Substitutions in an antibody Fv against CmtR

The target was CmtR, a helix-turn-helix transcriptional regulator from Micrococcales. Its site was largely helical, with adjoining strands and loops, and mixed small hydrophobic residues with charged ones. All structures and binding outcomes here were computed, and none was measured.

Target sequence: MTTGTLVPVFAALGDETRWSILAALGEGDASASALAGRLPVTRQAIMKHLAVLQEVGLVESERVGREVRYRVIGAQLSDAARRLDAIGAEWDRRLAAIKQIAEGL

Starting Fv: VH: EVQLVQSGAEVKKPGASVKVSCKASGYINIYQYMHWVRQAPGQGLEWIGGIRPYDGKTYYRRKFQGRVTMTADTSTSTVYMELSSLRSEDTAVYYCARLSMVAVGDIPPKDYWGQGTLVTVSS VL: DVQVTQSPSSLSASVGDRVTITCRSSQSLLYSDGMISLSWYLHKPGKAPQLLIYDVSSRASGVPDRFSGSGSGTDFTLTISSLQPEDFATYYCLQRWGQTYTFGQGTKVEIK

This is the structural model for those sequences.
Amino acid sequence: MTTGTLVPVFAALGDETRWSILAALGEGDASASALAGRLPVTRQAIMKHLAVLQEVGLVESERVGREVRYRVIGAQLSDAARRLDAIGAEWDRRLAAIKQIAEGL
Amino acid sequence: EVQLVQSGAEVKKPGASVKVSCKASGYINIYQYMHWVRQAPGQGLEWIGGIRPYDGKTYYRRKFQGRVTMTADTSTSTVYMELSSLRSEDTAVYYCARLSMVAVGDIPPKDYWGQGTLVTVSS
Amino acid sequence: DVQVTQSPSSLSASVGDRVTITCRSSQSLLYSDGMISLSWYLHKPGKAPQLLIYDVSSRASGVPDRFSGSGSGTDFTLTISSLQPEDFATYYCLQRWGQTYTFGQGTKVEIK
Repeated sequence: MTTGTLVPVFAALGDETRWSILAALGEGDASASALAGRLPVTRQAIMKHLAVLQEVGLVESERVGREVRYRVIGAQLSDAARRLDAIGAEWDRRLAAIKQIAEGL
Repeated sequence: EVQLVQSGAEVKKPGASVKVSCKASGYINIYQYMHWVRQAPGQGLEWIGGIRPYDGKTYYRRKFQGRVTMTADTSTSTVYMELSSLRSEDTAVYYCARLSMVAVGDIPPKDYWGQGTLVTVSS
Repeated sequence: DVQVTQSPSSLSASVGDRVTITCRSSQSLLYSDGMISLSWYLHKPGKAPQLLIYDVSSRASGVPDRFSGSGSGTDFTLTISSLQPEDFATYYCLQRWGQTYTFGQGTKVEIK
């Protein structure tokens, strides 16, 4: 199982502000300005966080004129969870195999 | 690490179609776009379009609209670009690429490019 | 589609020269949120294009300090402060607006 391109997805999730943004977008699509009115961070910080989330496919944007509105790609978050579970299951199998070898010796 | 491996060179007659494949050997993020870029002999790079494998959403450069179709098969980690009504001007090397333009935390942008597929259109 | 035009189309330079390449878009690339998606690439025959600069001015990993990018709105510049032998190549700007991308037509930097 390859995890090389999964690391950026988890890096994007590893921030309290980005989690708050995802939670707010889960309630409805929003612009950076609308999110700045709801969260205790500057509009400029919101925009930087949204760019990171969009880069890894956790959010997408829609251009309405020169304004950008964002929404969550919930499937990506669910997929990341399934992949993490698969990694854990693989390591459990490896540890069981190592234990079997050690006890058989 | 992702490697993008493209199908082999093609020779086509004018009016035909060509379908180029691009297979990822490794995990790819199906929620990001895979892009197709070409370079004709003596010409610059030209973006053709992109596809998001997750839902098959596509965006094409206007000049290719109506002649290009991009598809994806997530089960085989493969994307395809089909170009129809070929002309001699479509002779080019065609690349698939994962383009990245934003750093994620301490992870800088990293592009992945296929090796290129030469498509020759000659009568 | 947004158009981008590079200048010059080609140039001749010597090792050690300062080289400046410009990219001009047909419209402002500035979104209301302050984002501009503009990158610079180096391309040599037989190799994949190499990302040099992203976000207008940020150097990609492993790119030497002699490469710098600047600009705003419609006008963008790539500067090579002291040209090295490995820098003779064709350079492209790449812009993103919405979900579509446009390369500049390229600037070939040749040895004088």

Numbering ran sequentially along each chain, not by an antibody scheme. Residues marked heavy or light belonged to the binder. Each mutant was made from and compared with the template, meaning the best design up to that point.

At the start, the heavy chain supplied most of the interface. CDR-H1 lay against target residues including Val56, Ala75 and Gln76, CDR-H2 reached target Glu60, and CDR-H3 covered target Glu55 and a hydrophobic patch around Pro8. CDR-L1 rested on target Met47 and Ala51.

For heavy Tyr31Lys, in CDR-H1, the predicted binding outlook was strongly negative. The tyrosine had packed against target Gly57, Ile73, Ala75, Gln76 and Asp79 and hydrogen-bonded to the Ala75 backbone. The mutant could not be placed reliably on the target. A flexible, charged chain was presumably a poor replacement for the broad ring, and the template was kept.

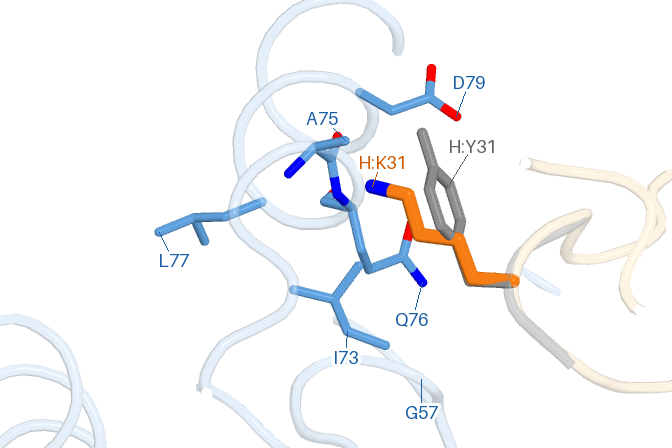
Heavy Tyr31Lys laid onto the earlier pose, with the old side chain gray, the new one orange, and target residues including Gly57, Ala75 and Asp79 blue. These views use one predicted model apiece and draw its polar contacts as dashes; the text goes by what most predictions agree on, which may be fewer bonds.

By the model's reckoning, heavy Tyr31Arg was a far weaker binder than the template. Arginine offered a flat end group and a charge that might have paired with target Asp79, yet no dependable binding mode emerged. This suggested that aromatic packing mattered more here than complementary charge. Tyrosine stayed.

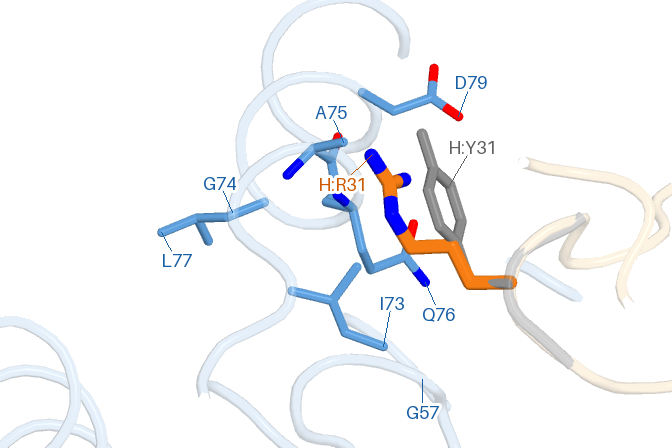
Heavy Tyr31Arg laid onto the earlier pose, beside target Gly57, Ile73, Ala75, Gln76 and Asp79.

With light Ser32Val, in CDR-L1, the binder was predicted to grip the target better. Serine and valine both only grazed target Arg43, so the local contacts did not explain the gain. Elsewhere, heavy Lys57 formed a salt bridge with target Glu60 and light Asp33 left target Met47, possibly reflecting a shift in how the Fv sat. This mutant became the template.

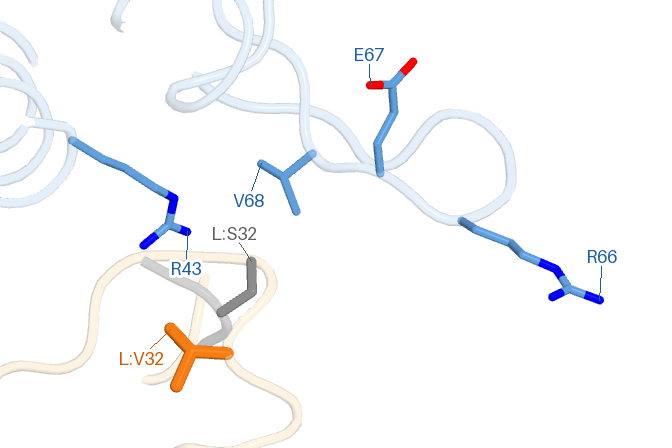
Light Ser32Val with target Arg43, Arg66, Glu67 and Val68.

Per the model, binding after heavy Val102Leu, in CDR-H3, moved neither up nor down appreciably. Leucine lay against target Ala51 and Glu55 as valine had, while heavy Val104 lost its contact with that glutamate. The extra carbon apparently fitted without finding new surface, and valine was retained.

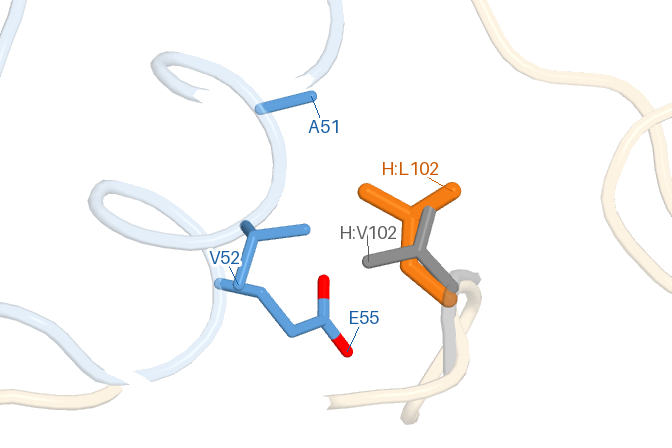
Heavy Val102Leu with target Ala51, Val52 and Glu55.

The mutant combining heavy Gln32Arg and light Gln99Asn, set against the template, was a stronger predicted binder. In CDR-H1, arginine preserved glutamine's hydrogen bond to the target Glu55 backbone and its contact with target Val56, and added a salt bridge to the Glu55 side chain. In CDR-L3, the shorter asparagine hydrogen-bonded to target Gln54, which glutamine had only brushed. Either could have helped, but neither was tested alone. Both entered the template.

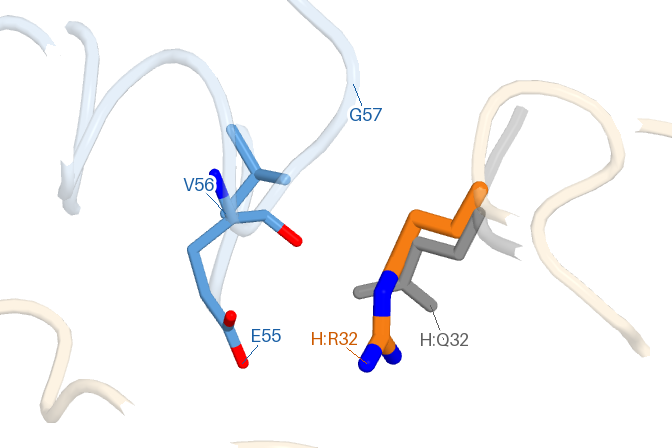
Heavy Gln32Arg with target Glu55, Val56 and Gly57.

For heavy Met101Tyr, in CDR-H3, the computed binding outlook was neutral. Methionine had skimmed target Glu55, and tyrosine came near target Ala51, Gln54 and Glu55 without settling against them. Light Met35 picked up target Leu50, but the ring itself seemed to bury little. The template was unchanged.

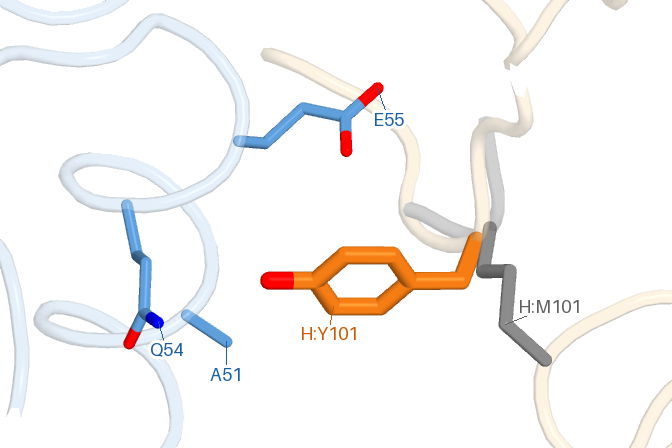
Heavy Met101Tyr with target Ala51, Gln54 and Glu55.

The model rated heavy Ile107Leu, in CDR-H3, about as good a binder as the template. Both isomers covered target Val7 and Pro8, suggesting that this hydrophobic spot accepted either branching pattern. A new contact between light Trp97 and target Arg63 brought no evident benefit, and isoleucine stayed.

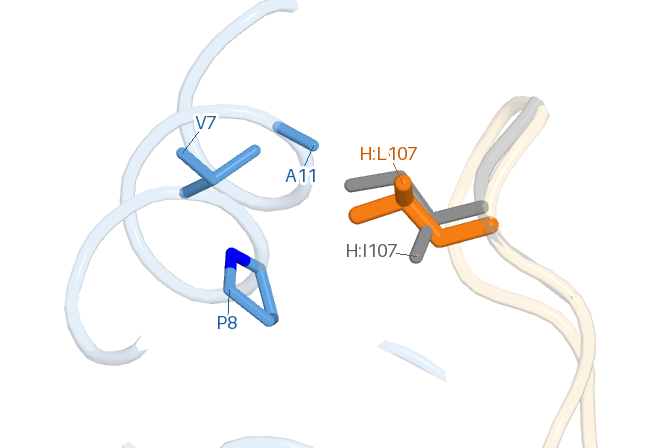
Heavy Ile107Leu with target Val7, Pro8 and Ala11.

With light Met35Ile, in CDR-L1, the modelled grip was about the same. Methionine had rested on target Ala51, whereas the shorter isoleucine made only glancing contact with target Met47 and Ala51. Light Val32 gained packing against target Val68, which may have offset the loss. The substitution was not kept.

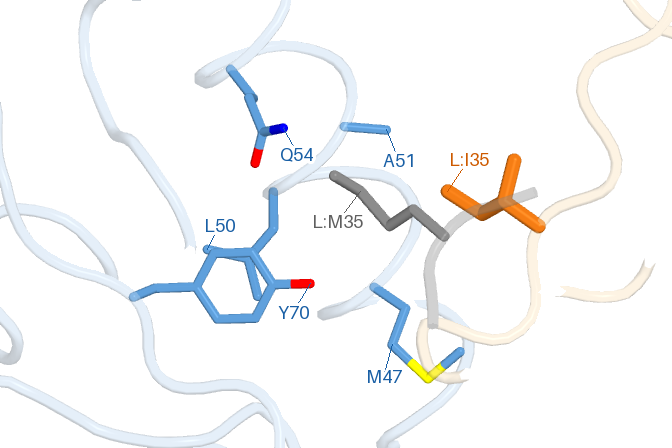
Light Met35Ile with target Met47, Leu50, Ala51, Gln54 and Tyr70.

When heavy Tyr31Lys was repeated on the current template, predicted binding moved sharply downward. Here the tyrosine had lain against target Gly57, Ala75, Gln76 and Asp79, with its hydrogen bond going to Asp79. The lysine mutant again lacked a trustworthy placement and was dropped. The gains made elsewhere evidently could not compensate for the missing ring.

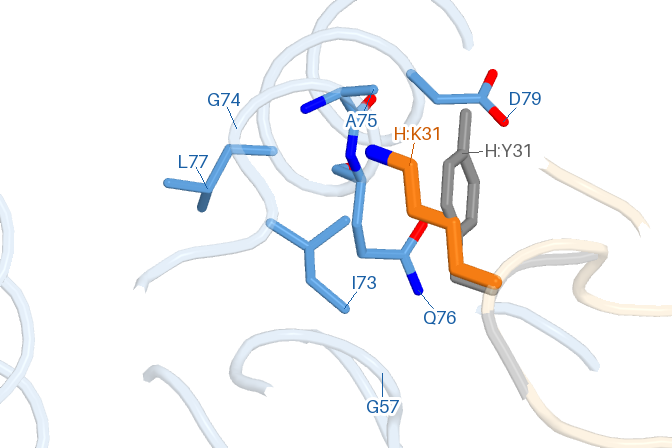
Heavy Tyr31Lys overlaid on the template's pose, near target Gly57, Ala75, Gln76 and Asp79.

Set against the template, heavy Val102Ile with heavy Asp111Ser, both in CDR-H3, was computed to be an equivalent binder. Isoleucine kept target Ala51 and Glu55 and also reached Val52, while heavy Arg32 gained packing against target Glu55. Neither aspartate nor serine at heavy position 111 engaged the target consistently. The separate effects were unresolved, and neither substitution was carried forward.

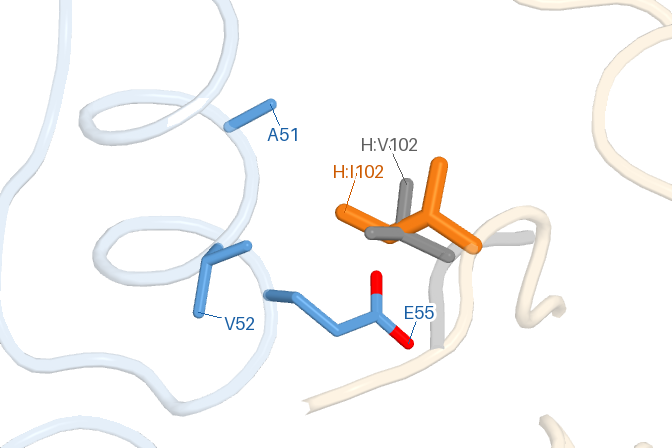
Heavy Val102Ile with target Ala51, Val52 and Glu55.

The predicted outlook for light Asn99His was neutral. Asparagine's hydrogen bond to target Gln54 gave way to one from histidine to the target Ser61 backbone. This looked like an even exchange of polar partners, and asparagine remained.

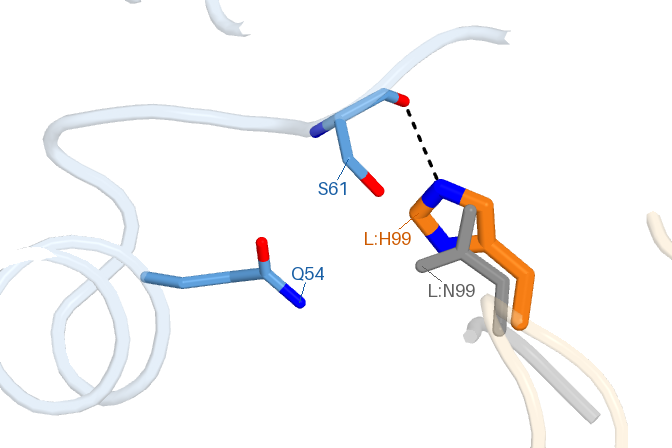
Light Asn99His with target Gln54 and Ser61.

By the model's estimate, heavy Val102Glu was a much weaker binder than the template. Valine had sat against target Ala51 and Glu55, and the glutamate mutant yielded no reliable complex. Since leucine and isoleucine had been tolerated, size was an unlikely cause. More probably, a carboxylate was costly to bury beside target Glu55, which would also have repelled it. Valine stayed.

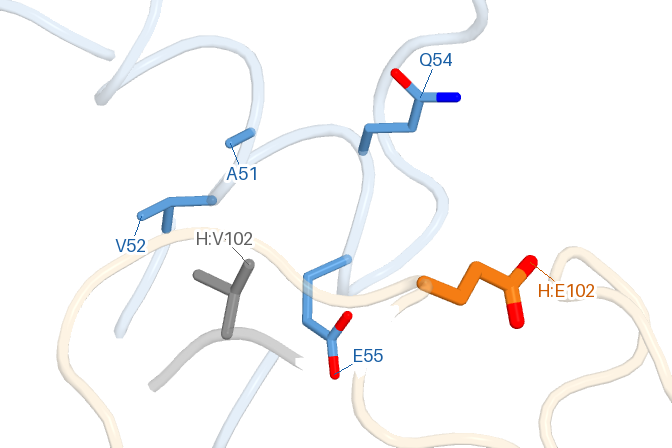
Heavy Val102Glu laid onto the earlier pose, beside target Ala51, Val52, Gln54 and Glu55.

With light Gly98Ile, in CDR-L3, the binder was expected to hold the target more tightly. Glycine had made no lasting contact, whereas isoleucine packed against Val68 on a target strand. Light Met35 also gained target Leu50. Adding a hydrophobic side chain where there had been none plausibly buried more nonpolar surface. This mutant became the template.

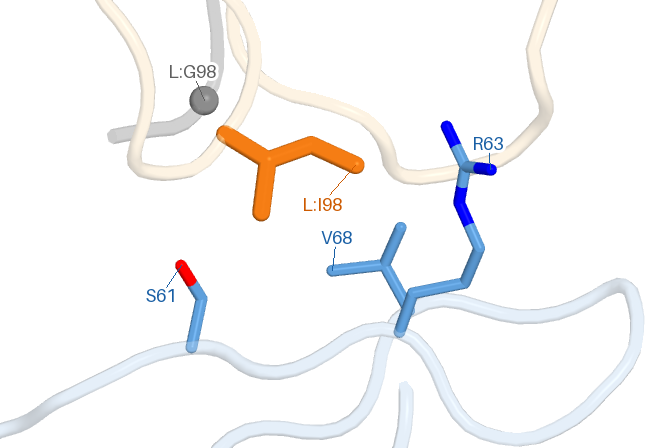
Light Gly98Ile with target Ser61, Arg63 and Val68.

Per the model, binding after light Asp33His, in CDR-L1, stayed about level. In this template the aspartate had nestled against target Ser31, Ala32 and Ser33, hydrogen-bonded to those serines, formed a salt bridge with target Arg43 and bonded through its backbone to target Tyr70. Histidine held no stable contact, while heavy Tyr31 regained its hydrogen bond to the target Ala75 backbone. The contacts did not explain why losing so much cost so little. Aspartate was retained.

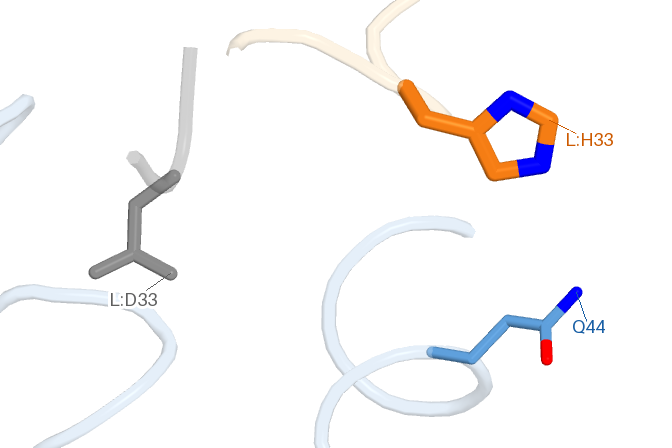
Light Asp33His with target Gln44, the old binder laid onto the new pose.

Heavy Arg52Lys, in CDR-H2, was predicted to be the template's equal as a binder. Lysine kept the salt bridge to target Glu60, suggesting that either positive side chain could serve. Heavy Tyr31 gained target Ile73, but heavy Asp55 came close to the like-charged target Glu60, and light Met35 lost target Leu50 and Tyr70. The template kept arginine.

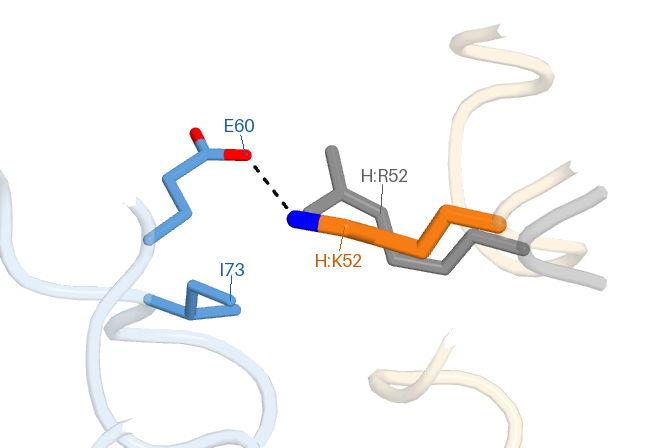
Heavy Arg52Lys with target Glu60 and Ile73.

For light Tyr31Glu, in CDR-L1, the modelled outlook was neutral. Tyrosine had hydrogen-bonded to the target Arg66 backbone and leaned on target Val68, while glutamate merely brushed target Arg43. New packing of heavy Tyr31 on target Ile73 and of light Trp97 on target Arg63 may have made up the difference. The substitution was not adopted.

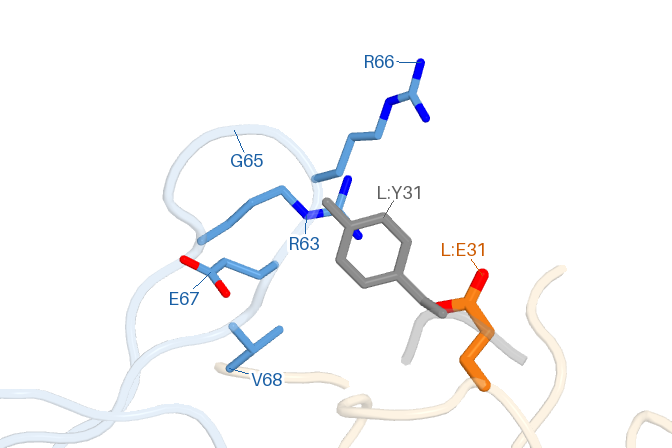
Light Tyr31Glu with target Arg63, Gly65, Arg66, Glu67 and Val68.

The best design overall carried heavy Gln32Arg together with light Ser32Val, Gly98Ile and Gln99Asn. It was predicted to bind far better than the start, and its interface was modelled with confidence.

Final Fv: VH: EVQLVQSGAEVKKPGASVKVSCKASGYINIYRYMHWVRQAPGQGLEWIGGIRPYDGKTYYRRKFQGRVTMTADTSTSTVYMELSSLRSEDTAVYYCARLSMVAVGDIPPKDYWGQGTLVTVSS VL: DVQVTQSPSSLSASVGDRVTITCRSSQSLLYVDGMISLSWYLHKPGKAPQLLIYDVSSRASGVPDRFSGSGSGTDFTLTISSLQPEDFATYYCLQRWINTYTFGQGTKVEIK

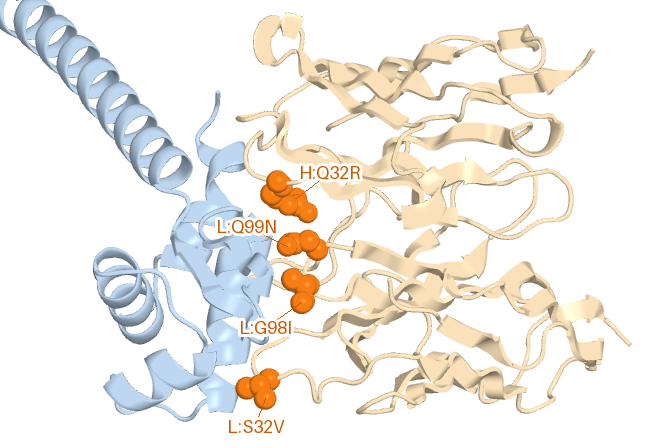
The whole final complex, with the target pale blue, the binder pale orange and side chains that differ from the start as orange spheres.

Taken together, the predictions favored tyrosine at heavy 31, against target Gly57, Ala75, Gln76 and Asp79, and an aliphatic side chain at heavy 102, beside target Ala51 and Glu55. The preferred design met the target's glutamates with positive charge: heavy Arg32 at Glu55, and heavy Lys57 and Arg52 at Glu60, with lysine serving equally at heavy 52. Hydrophobic heavy Val104 and Ile107 covered the patch around target Pro8, and leucine could replace the latter. Heavy Tyr27, Asn29, Tyr54 and Ser100 also made contact but, like heavy Lys57 and Val104, were never varied.

On the light chain, the predictions favored isoleucine at 98 against target Val68, valine at 32 for reasons that stayed unclear, and a hydrogen-bonding asparagine or histidine at 99, both ultimately modelled against the target Ser61 backbone. Light 31, 33 and 35 tolerated the substitutions tried despite their contacts. What the predictions advised against was trading the heavy Tyr31 ring for lysine or arginine, or placing a negative charge at heavy 102 next to target Glu55.